# Minibinder variants against a Ruoffia flavin reductase family protein

The target was a flavin reductase family protein from Ruoffia.

Target sequence: MANYPSGVVIVTTTNDEGLPVGIAANSFTSLSIDPLLVLWSIGNKSSSYDIFNHSKQFAVHLLAGSQLELVNIFSRKDIDRFAQIEWSFSESDLPIIEGAYAMFECDIFETIEAGDHAIITGSVKHITTNIQNPLLYHQRRVGPLPLTFHGN

Starting binder sequence: QNHERYFVVEDEDGEIWENPTETDNGDKTVTFSYKDKSKTVSFKKAFEAIMEFRKYGYAVLKV

This is the structural model for those sequences.
Amino acid sequence: MANYPSGVVIVTTTNDEGLPVGIAANSFTSLSIDPLLVLWSIGNKSSSYDIFNHSKQFAVHLLAGSQLELVNIFSRKDIDRFAQIEWSFSESDLPIIEGAYAMFECDIFETIEAGDHAIITGSVKHITTNIQNPLLYHQRRVGPLPLTFHGN
Amino acid sequence: QNHERYFVVEDEDGEIWENPTETDNGDKTVTFSYKDKSKTVSFKKAFEAIMEFRKYGYAVLKV
């Protein structure tokens, strides 16, 4: 069974020619709360390595369940990844993929070459969310609902 | 199915906001609006709720 781990994100940036670039990454995580930093890494064999390693900004997309096909698109070589999806430029000229349940626009904080990867950290500058599932909340309120986060 | 996911906003009165409108204010805060209500949270609070949702498939963002 081809499973897409819940930790896979799509990271995007804009190249020097003003064109969108994006890659699937499974290394995304939080790094710091103050300042608010995130971290991901890219392998030096990736065709996008030089672009991301020298970028000044990037956007991270946390995919909705309906978007899992995007992992395949952004993992394959020799296709026009952005021709097949709905996307637009943010005000900062970052490619934004529509429909993600969360998206972080980040400025580069630090890039560290580490063996055959670069570790890329970013300072979160914008957060976009798509809050979902209110109907499931109503139908499931009798059961184990998130209000137990309060319950102590 | 066992993989239903939800990310909801809860206000001070315990009301659950369905499909709130969101605005990034440009000062490291986000405002959520629902009906005639509006509440602003820090990026830190929003980020923590999003990461909780990513980890567990559910989260309540308390505003």
């Amino acid at each position: 069974m081809a499973n897409y781990p819940s930790g896979v994100v799509i990271v995007t940036t804009t190249n020097d020619e003003g064109l969108p670039v994006g890659i699937a990454a499974n290394s995304f995580t939080s790094l710091s709360i103050d300042p608010l930093l995130v971290l991901w890494s890219i392998g030096n064999k990736s065709s996008s390595y030089d672009i991301f390693n020298h970028s000044k900004q990037f956007a991270v997309h946390l995919l909705a369940g309906s978007q899992l096909e995007l992992v395949n698109i952004f993992s394959r070589k020799d296709i026009d990844r952005f021709a097949q999806i709905e996307w637009s430029f943010s005000e900062s000229d970052l490619p934004i993929i529509e429909g993600a349940y969360a998206m972080f626009e980040c400025d580069i904080f630090e890039t560290i070459e580490a063996g055959d990867h670069a570790i890329i950290t970013g300072s979160v500058k914008h957060i976009t969310t798509n809050i979902q599932n209110p109907l499931l909340y109503h139908q499931r309120r009798v059961g184990p609902l998130p209000l137990t986060f309060h319950g102590n | 199915q066992n993989h239903e996911r939800y990310f909801v906003v809860e206000d001070e009165d315990g009301e659950i906001w369905e499909n709130p409108t969101e605005t990034d204010n440009g000062d490291k805060t986000v405002t959520f609006s629902y009906k005639d209500k509006s509440k602003t949270v820090s990026f830190k609070k929003a980020f923590e709720a999003i990461m909780e949702f990513r980890k567990y498939g559910y989260a309540v963002l308390k505003v």

None of these binders was made or tested; all structures and binding effects are computed predictions.

## Helix 1 and strand 1

Carrying F53I in helix 1, the binder was predicted to interact with the target more weakly than the starting design, which remained the current lead. Binder F53 had rested against target Y101, and isoleucine still reached it, but the binder moved. Its F7 and M51 picked up contacts, while its F43 lost target L36 and its R54 lost both target L62 and a hydrogen bond to the target G7 backbone. A flat ring may seat the helix against tyrosine better than a shorter, branched side chain.

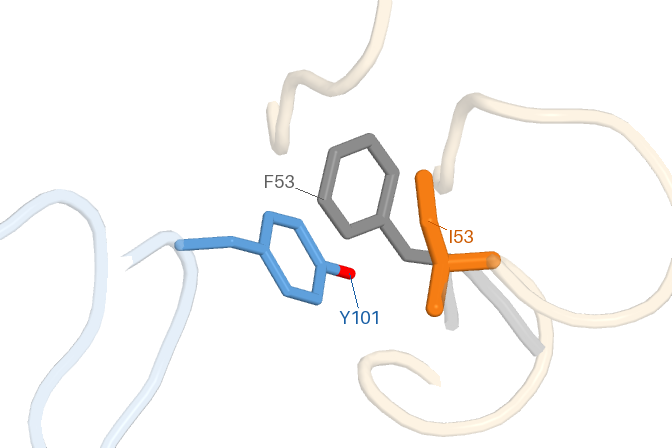
F53I beside target Y101, with the old binder laid onto the new pose, the old side chain in gray, the new one in orange and the target residue in blue. Here and below, any dashes link polar atoms that lie close in one sampled model; the text counts only contacts that most of the models share.

No appreciable effect on affinity was expected from F7M in strand 1, and it was not kept. Methionine preserved the phenylalanine's contact with target I131 and added target T129, while a shift in the binder took its R54 off target L62. A long, flexible hydrophobic side chain could apparently stand in for the ring.

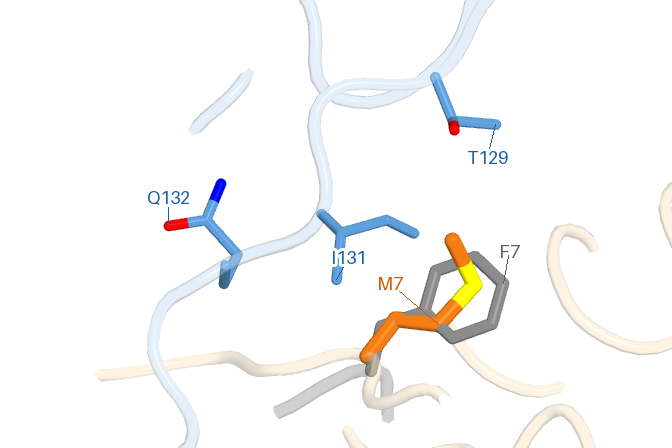
F7M with target T129, I131 and Q132.

The predicted verdict on R54I in helix 1 was reduced binding. Binder R54 had hydrogen-bonded to the backbone of target G7 and F28 and lain against those residues and target L62. The variant could not be placed reliably on the target, so its contacts are unknown. Isoleucine has neither arginine's reach nor its side-chain hydrogen-bond donors, which plausibly accounted for the loss.

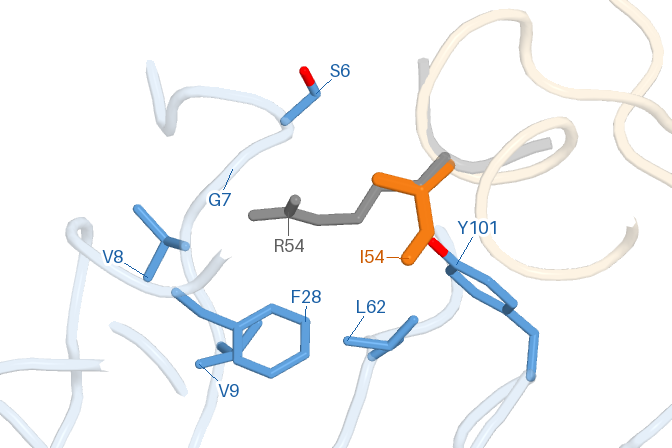
R54I laid onto the earlier design's pose, among target residues including G7, F28 and L62.

When E10Y in strand 1 was assessed, the variant was predicted to bind far less strongly than the current lead. Binder E10 had only grazed target L147, and the tyrosine design gave no dependable model of the complex. The mutation exchanged a negative charge for a bulky ring, but so marginal a contact did not explain the size of the drop.

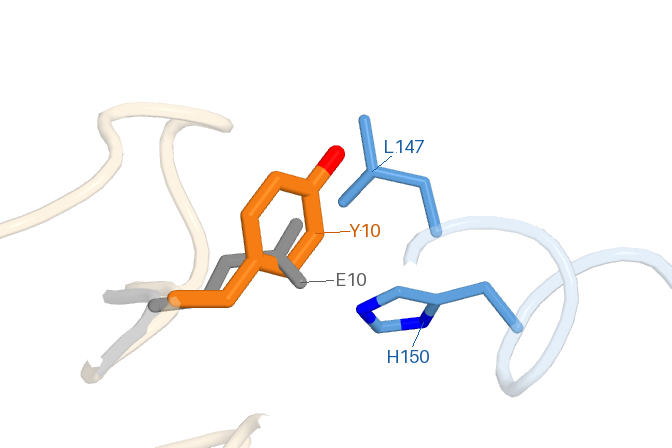
E10Y laid onto the earlier design's pose, near target L147 and H150.

F47N in helix 1 seemed to diminish predicted affinity sharply. The binder's phenylalanine had sat in a largely hydrophobic patch formed by target S30, I33, L36, V38 and F104. With asparagine, the binding arrangement became uncertain. A small polar amide would probably cover little of that patch, and would give up water without finding good hydrogen-bond partners.

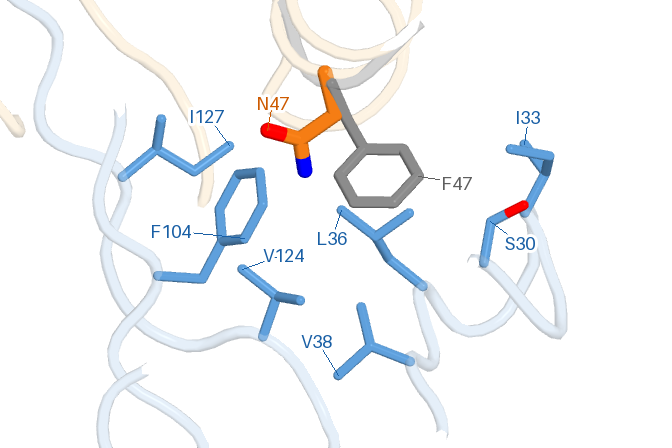
F47N laid onto the earlier design's pose, among target residues including I33, L36, V38 and F104.

With A46T in helix 1, the binder formed a stronger modelled interaction than the current lead, and the mutation was carried forward. Alanine had scarcely reached target I127, whereas threonine packed against it. The binder held its position, so the gain probably came from filling a small gap without disturbing the neighboring contacts.

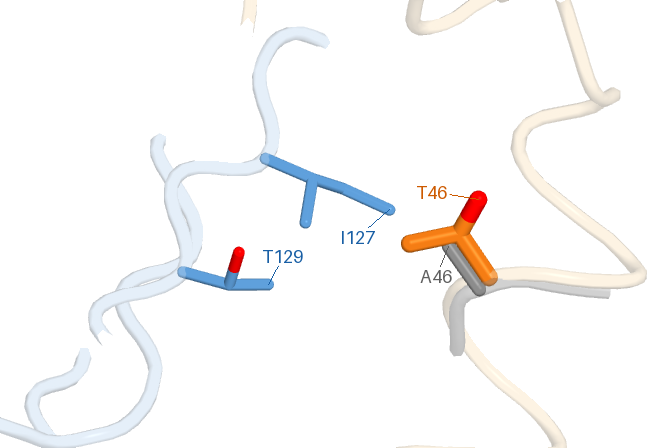
A46T with target I127 and T129.

The computed effect of R54Q on affinity was detrimental relative to the new lead. In that lead, binder R54 touched target L62 and hydrogen-bonded to the target G7 backbone. Glutamine kept the L62 contact but lost the hydrogen bond, and the binder shifted. Although an amide can donate hydrogen bonds, this shorter, neutral side chain apparently could not present a donor where arginine did.

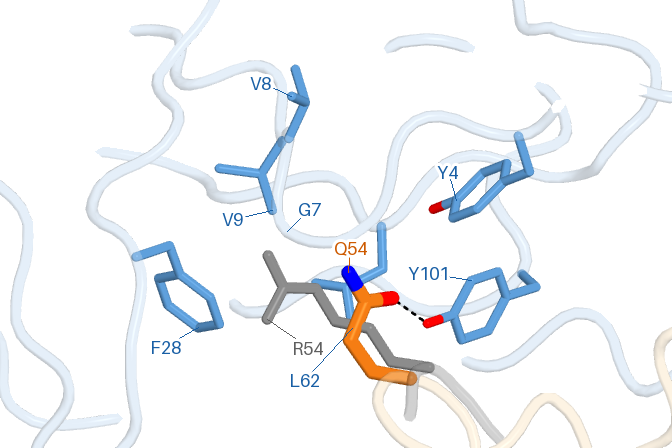
R54Q among target residues including G7, F28 and L62.

## Strand 3 and the hydrophobic face of helix 1

For E22M in strand 3, the predicted verdict was essentially unchanged binding, and the current lead stayed as it was. Binder E22 had packed against target T128 and T129 and hydrogen-bonded to both the backbone and side chain of T129. Methionine retained only the packing. As the binder resettled, its Y6 met target N133 and its F53 met target I131, which may have offset the missing hydrogen bonds.

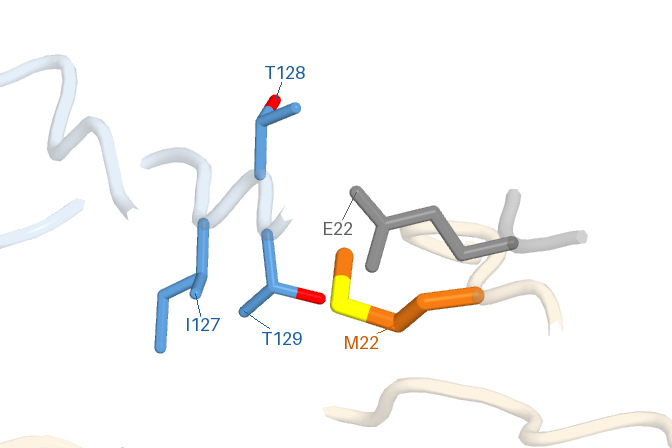
E22M with target I127, T128 and T129.

The design combining K28R in a loop with F43L in helix 1 was predicted to bind more strongly than the current lead, and both mutations joined A46T. Arginine, like lysine, left a positive charge near target K125. Leucine kept the phenylalanine's contacts with target L36, V124, K125 and I127 but gave up target H126. The binder moved so that its F47 reached target V124, its Y6 touched target N133, and its F7 backbone hydrogen-bonded to that same asparagine. A smaller residue at position 43 may have let the helix settle more snugly, but neither mutation was tried alone, so the credit belongs to the pair.

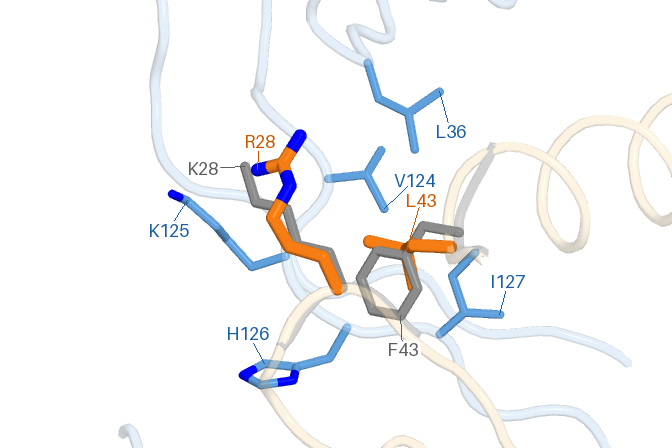
F43L and K28R with target L36, V124, K125, H126 and I127.

I50L in helix 1 appeared to lower computed affinity greatly. Leucine touched the same target residues as isoleucine: A102, F104 and T129. The binder nevertheless shifted, its M51 gaining target S30 and its E22 losing its packing against target T129. These small changes did not account for so large a loss. The two side chains differ only in where they branch, so the site may be sensitive to shape as well as hydrophobicity.

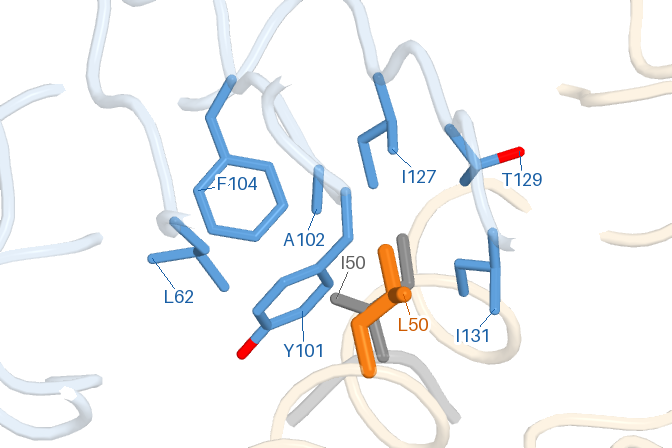
I50L among target residues including A102, F104 and T129.

Carrying K44Y in helix 1, the binder formed a much weaker predicted interaction than the current lead. Lysine had lain against target I33, and tyrosine touched both I33 and target L36. In the shifted complex, however, binder F47 lost target I33 and V124, and binder L43 lost target K125, although binder E22 gained a hydrogen bond to target T129. The added ring may have crowded its neighbors out of their best positions. The mutation also removed a positive charge near target D34, the lysine's salt-bridge partner in the starting design.

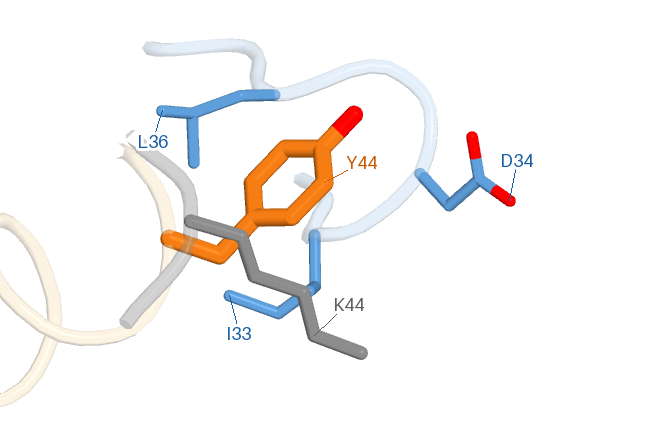
K44Y with target I33, D34 and L36.

The expected effect of F47W on affinity was strongly detrimental. In the current lead, binder F47 was surrounded by target S30, I33, L36, V38, F104, V124 and I127. No trustworthy placement emerged for the tryptophan variant, whose double ring was probably too large for the pocket. Together with F47N, this suggested that the site selects for both nonpolar character and size.

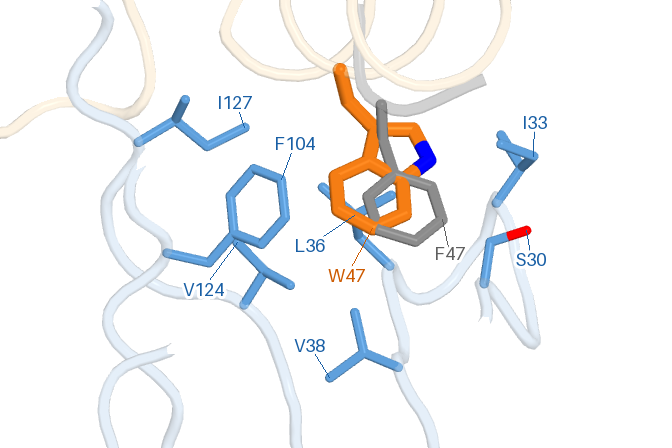
F47W laid onto the earlier design's pose, among target residues including I33, L36, F104 and V124.

## The N-terminal region and position 54

The modelled verdict on R5K, in the loop before strand 1, was reduced binding. Arginine had made only glancing contact with target Y101, N133 and P134, and lysine instead brushed target Y4 and L136. The binder moved, bringing its Y58 against target P146. The charge was preserved and neither side chain was closely engaged, so the contacts offered no clear explanation.

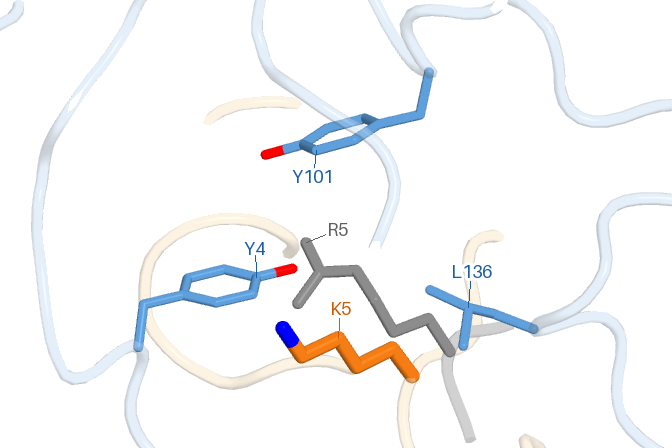
R5K with target Y4, Y101 and L136.

Assessed for binding, the F7V variant was predicted to hold the target far less strongly than the current lead. Valine still touched target I131, but the backbone hydrogen bond from this position to target N133 disappeared as the binder shifted. Binder N19 also lost its hydrogen bond to the N133 backbone, binder F47 lost target V124, and binder E22 traded contact with target T128 for a hydrogen bond to target T129. Since methionine had been tolerated in the starting design, valine's short, branched shape was a likelier cause than the absence of a ring.

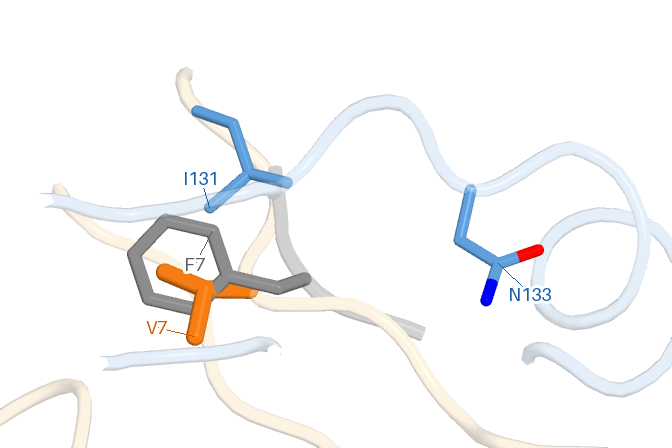
F7V with target I131 and N133.

R54Y seemed to cut predicted affinity severely. Like arginine, tyrosine touched target L62 and hydrogen-bonded to the target G7 backbone, and it added a hydrogen bond to the target S6 backbone and packing against target V9 and L135. The binder shifted and gained some packing elsewhere, but its Y6, F7 and N19 all lost their contacts with target N133. Accommodating the rigid ring may have pulled that part of the interface apart, so that better local contacts came at a cost to the whole.

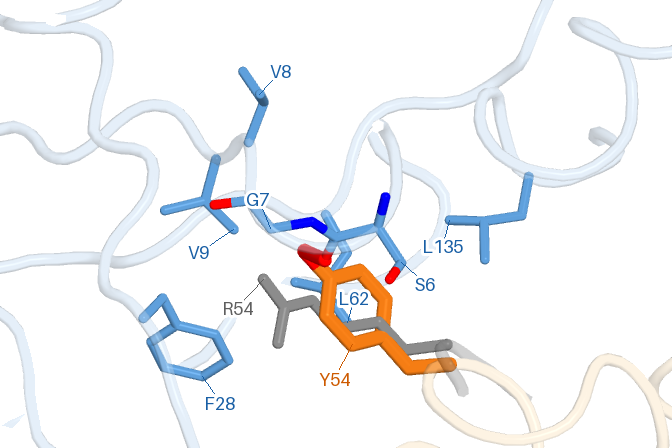
R54Y among target residues including S6, G7, V9, L62 and L135.

With E4F in the N-terminal loop and E48T in helix 1, the binder's computed interaction was weaker than that of the current lead. Binder E4 had touched target P134 and hydrogen-bonded to target Q139, whereas phenylalanine lay against target Y4. Binder E48 had packed against target I33, which the shorter threonine hardly reached. The binder also moved, separating its Y6 and F7 from target N133 and its F53 from target I131. Either mutation, or both, could have been responsible.

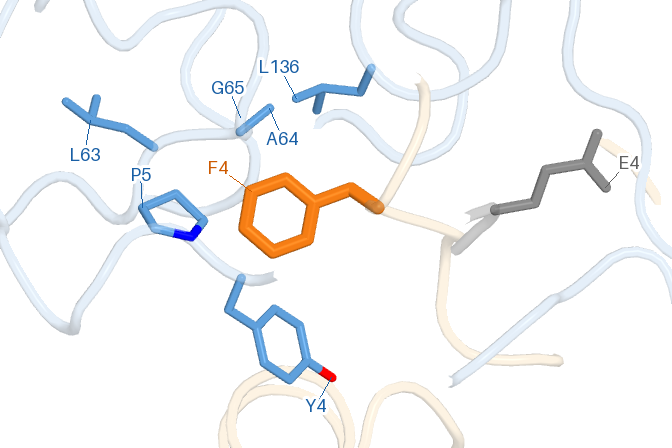
E4F, with the old binder laid onto the new pose, near target residues including Y4, P5 and L136.

## Strands 2 and 3 and position 43

The predicted effect of I16F in strand 2 was highly detrimental to affinity. Neither the lead's isoleucine nor the new phenylalanine made a consistent contact with the target. The binder shifted, its F7 losing the backbone hydrogen bond to target N133 and its E22 gaining a hydrogen bond to target T129. Direct contacts did not explain the result, though the larger ring may have disturbed the binder's own strands.

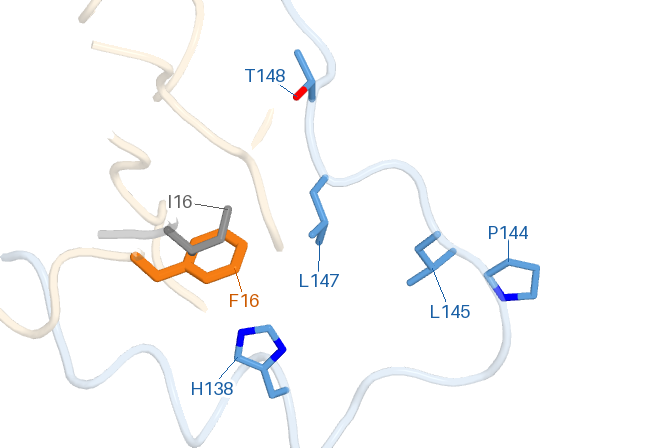
I16F with target H138, P144, L145, L147 and T148.

The predicted verdict on E22S was improved binding, and this design became the current lead. Glutamate had packed against target T128 and T129 and hydrogen-bonded to the T129 backbone, while serine simply hydrogen-bonded to the T129 side chain. Binder I50 lost contact with target T129, and binder F53 with target I131. Given that the long, uncharged methionine had made little difference earlier, removing the charge was probably not enough. A compact hydroxyl side chain may suit this spot because it can pair with threonine while giving up little flexibility.

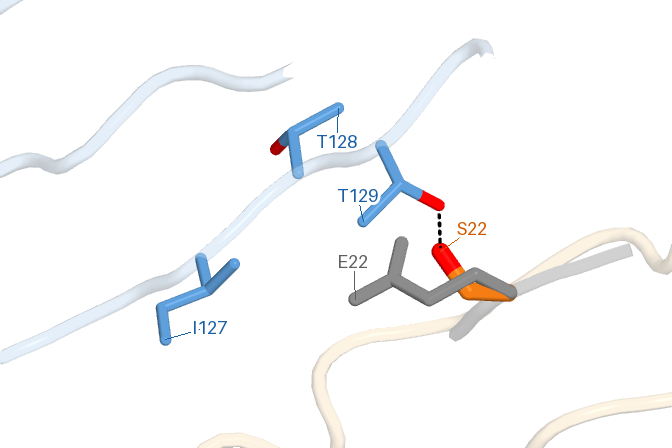
E22S with target I127, T128 and T129.

When L43Y in helix 1 was assessed, the variant was expected to bind less strongly than the current lead, and it was not kept. Tyrosine retained target L36, K125 and I127, added target H126 and hydrogen-bonded to the K125 backbone, but it lost target V124. Nearby, binder F47 lost target V124 and I127, and binder K44 lost its salt bridge with target D34. The new hydrogen bond apparently did not repay the disruption, consistent with a position better suited to leucine than to an aromatic ring.

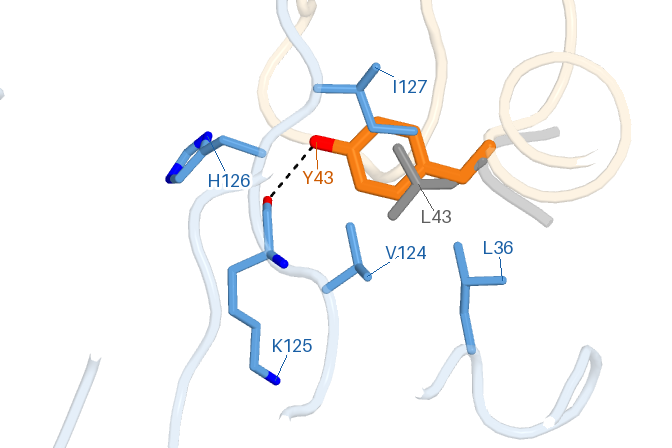
L43Y with target L36, V124, K125, H126 and I127.

## The whole interface

The best design in the series carried E22S, K28R, F43L and A46T. It was predicted to bind far better than the starting design, and its interface was modelled with confidence.

Final binder sequence: QNHERYFVVEDEDGEIWENPTSTDNGDRTVTFSYKDKSKTVSLKKTFEAIMEFRKYGYAVLKV

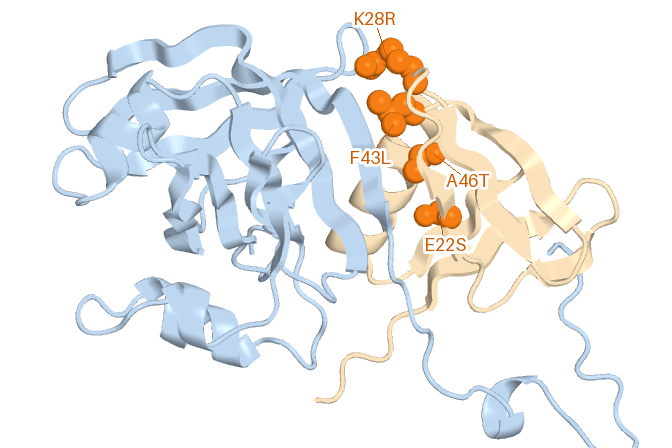
The whole final complex, with the target in pale blue, the binder in pale orange and the side chains changed by E22S, K28R, F43L and A46T as orange spheres.

The predictions favored a closely fitted hydrophobic face on binder helix 1. At its center, F47 filled the pocket around target L36, V38 and F104, where both asparagine and tryptophan did much worse. Around it, the preferred binder residues were T46 against target I127, I50 against target A102 and F104, and the aromatic F53 against target Y101. Leucine was favored at binder position 43, though its advantage over phenylalanine was seen only together with K28R. The helix also did best with its long, positively charged side chains: K44 beside target I33 and D34, and R54 reaching the target G7 backbone.

Outside the helix, the predictions favored a small hydrogen-bonding residue at binder position 22, facing target T129, and a large hydrophobic one at position 7, facing target I131. Binder D24, which was never varied, hydrogen-bonded to target H126 and I127. Binder Y6, F7 and N19 held target N133, and several designs with weaker predicted binding lost some or all of those contacts.

The models argued against adding aromatic bulk at binder positions 10, 16, 43, 44 and 54, and against shortening the side chains at 7, 53 and 54. Even conservative exchanges such as I50L and R5K lowered predicted binding. Above all, they disfavored mutations that gained contacts for one side chain while displacing those already made elsewhere in the interface.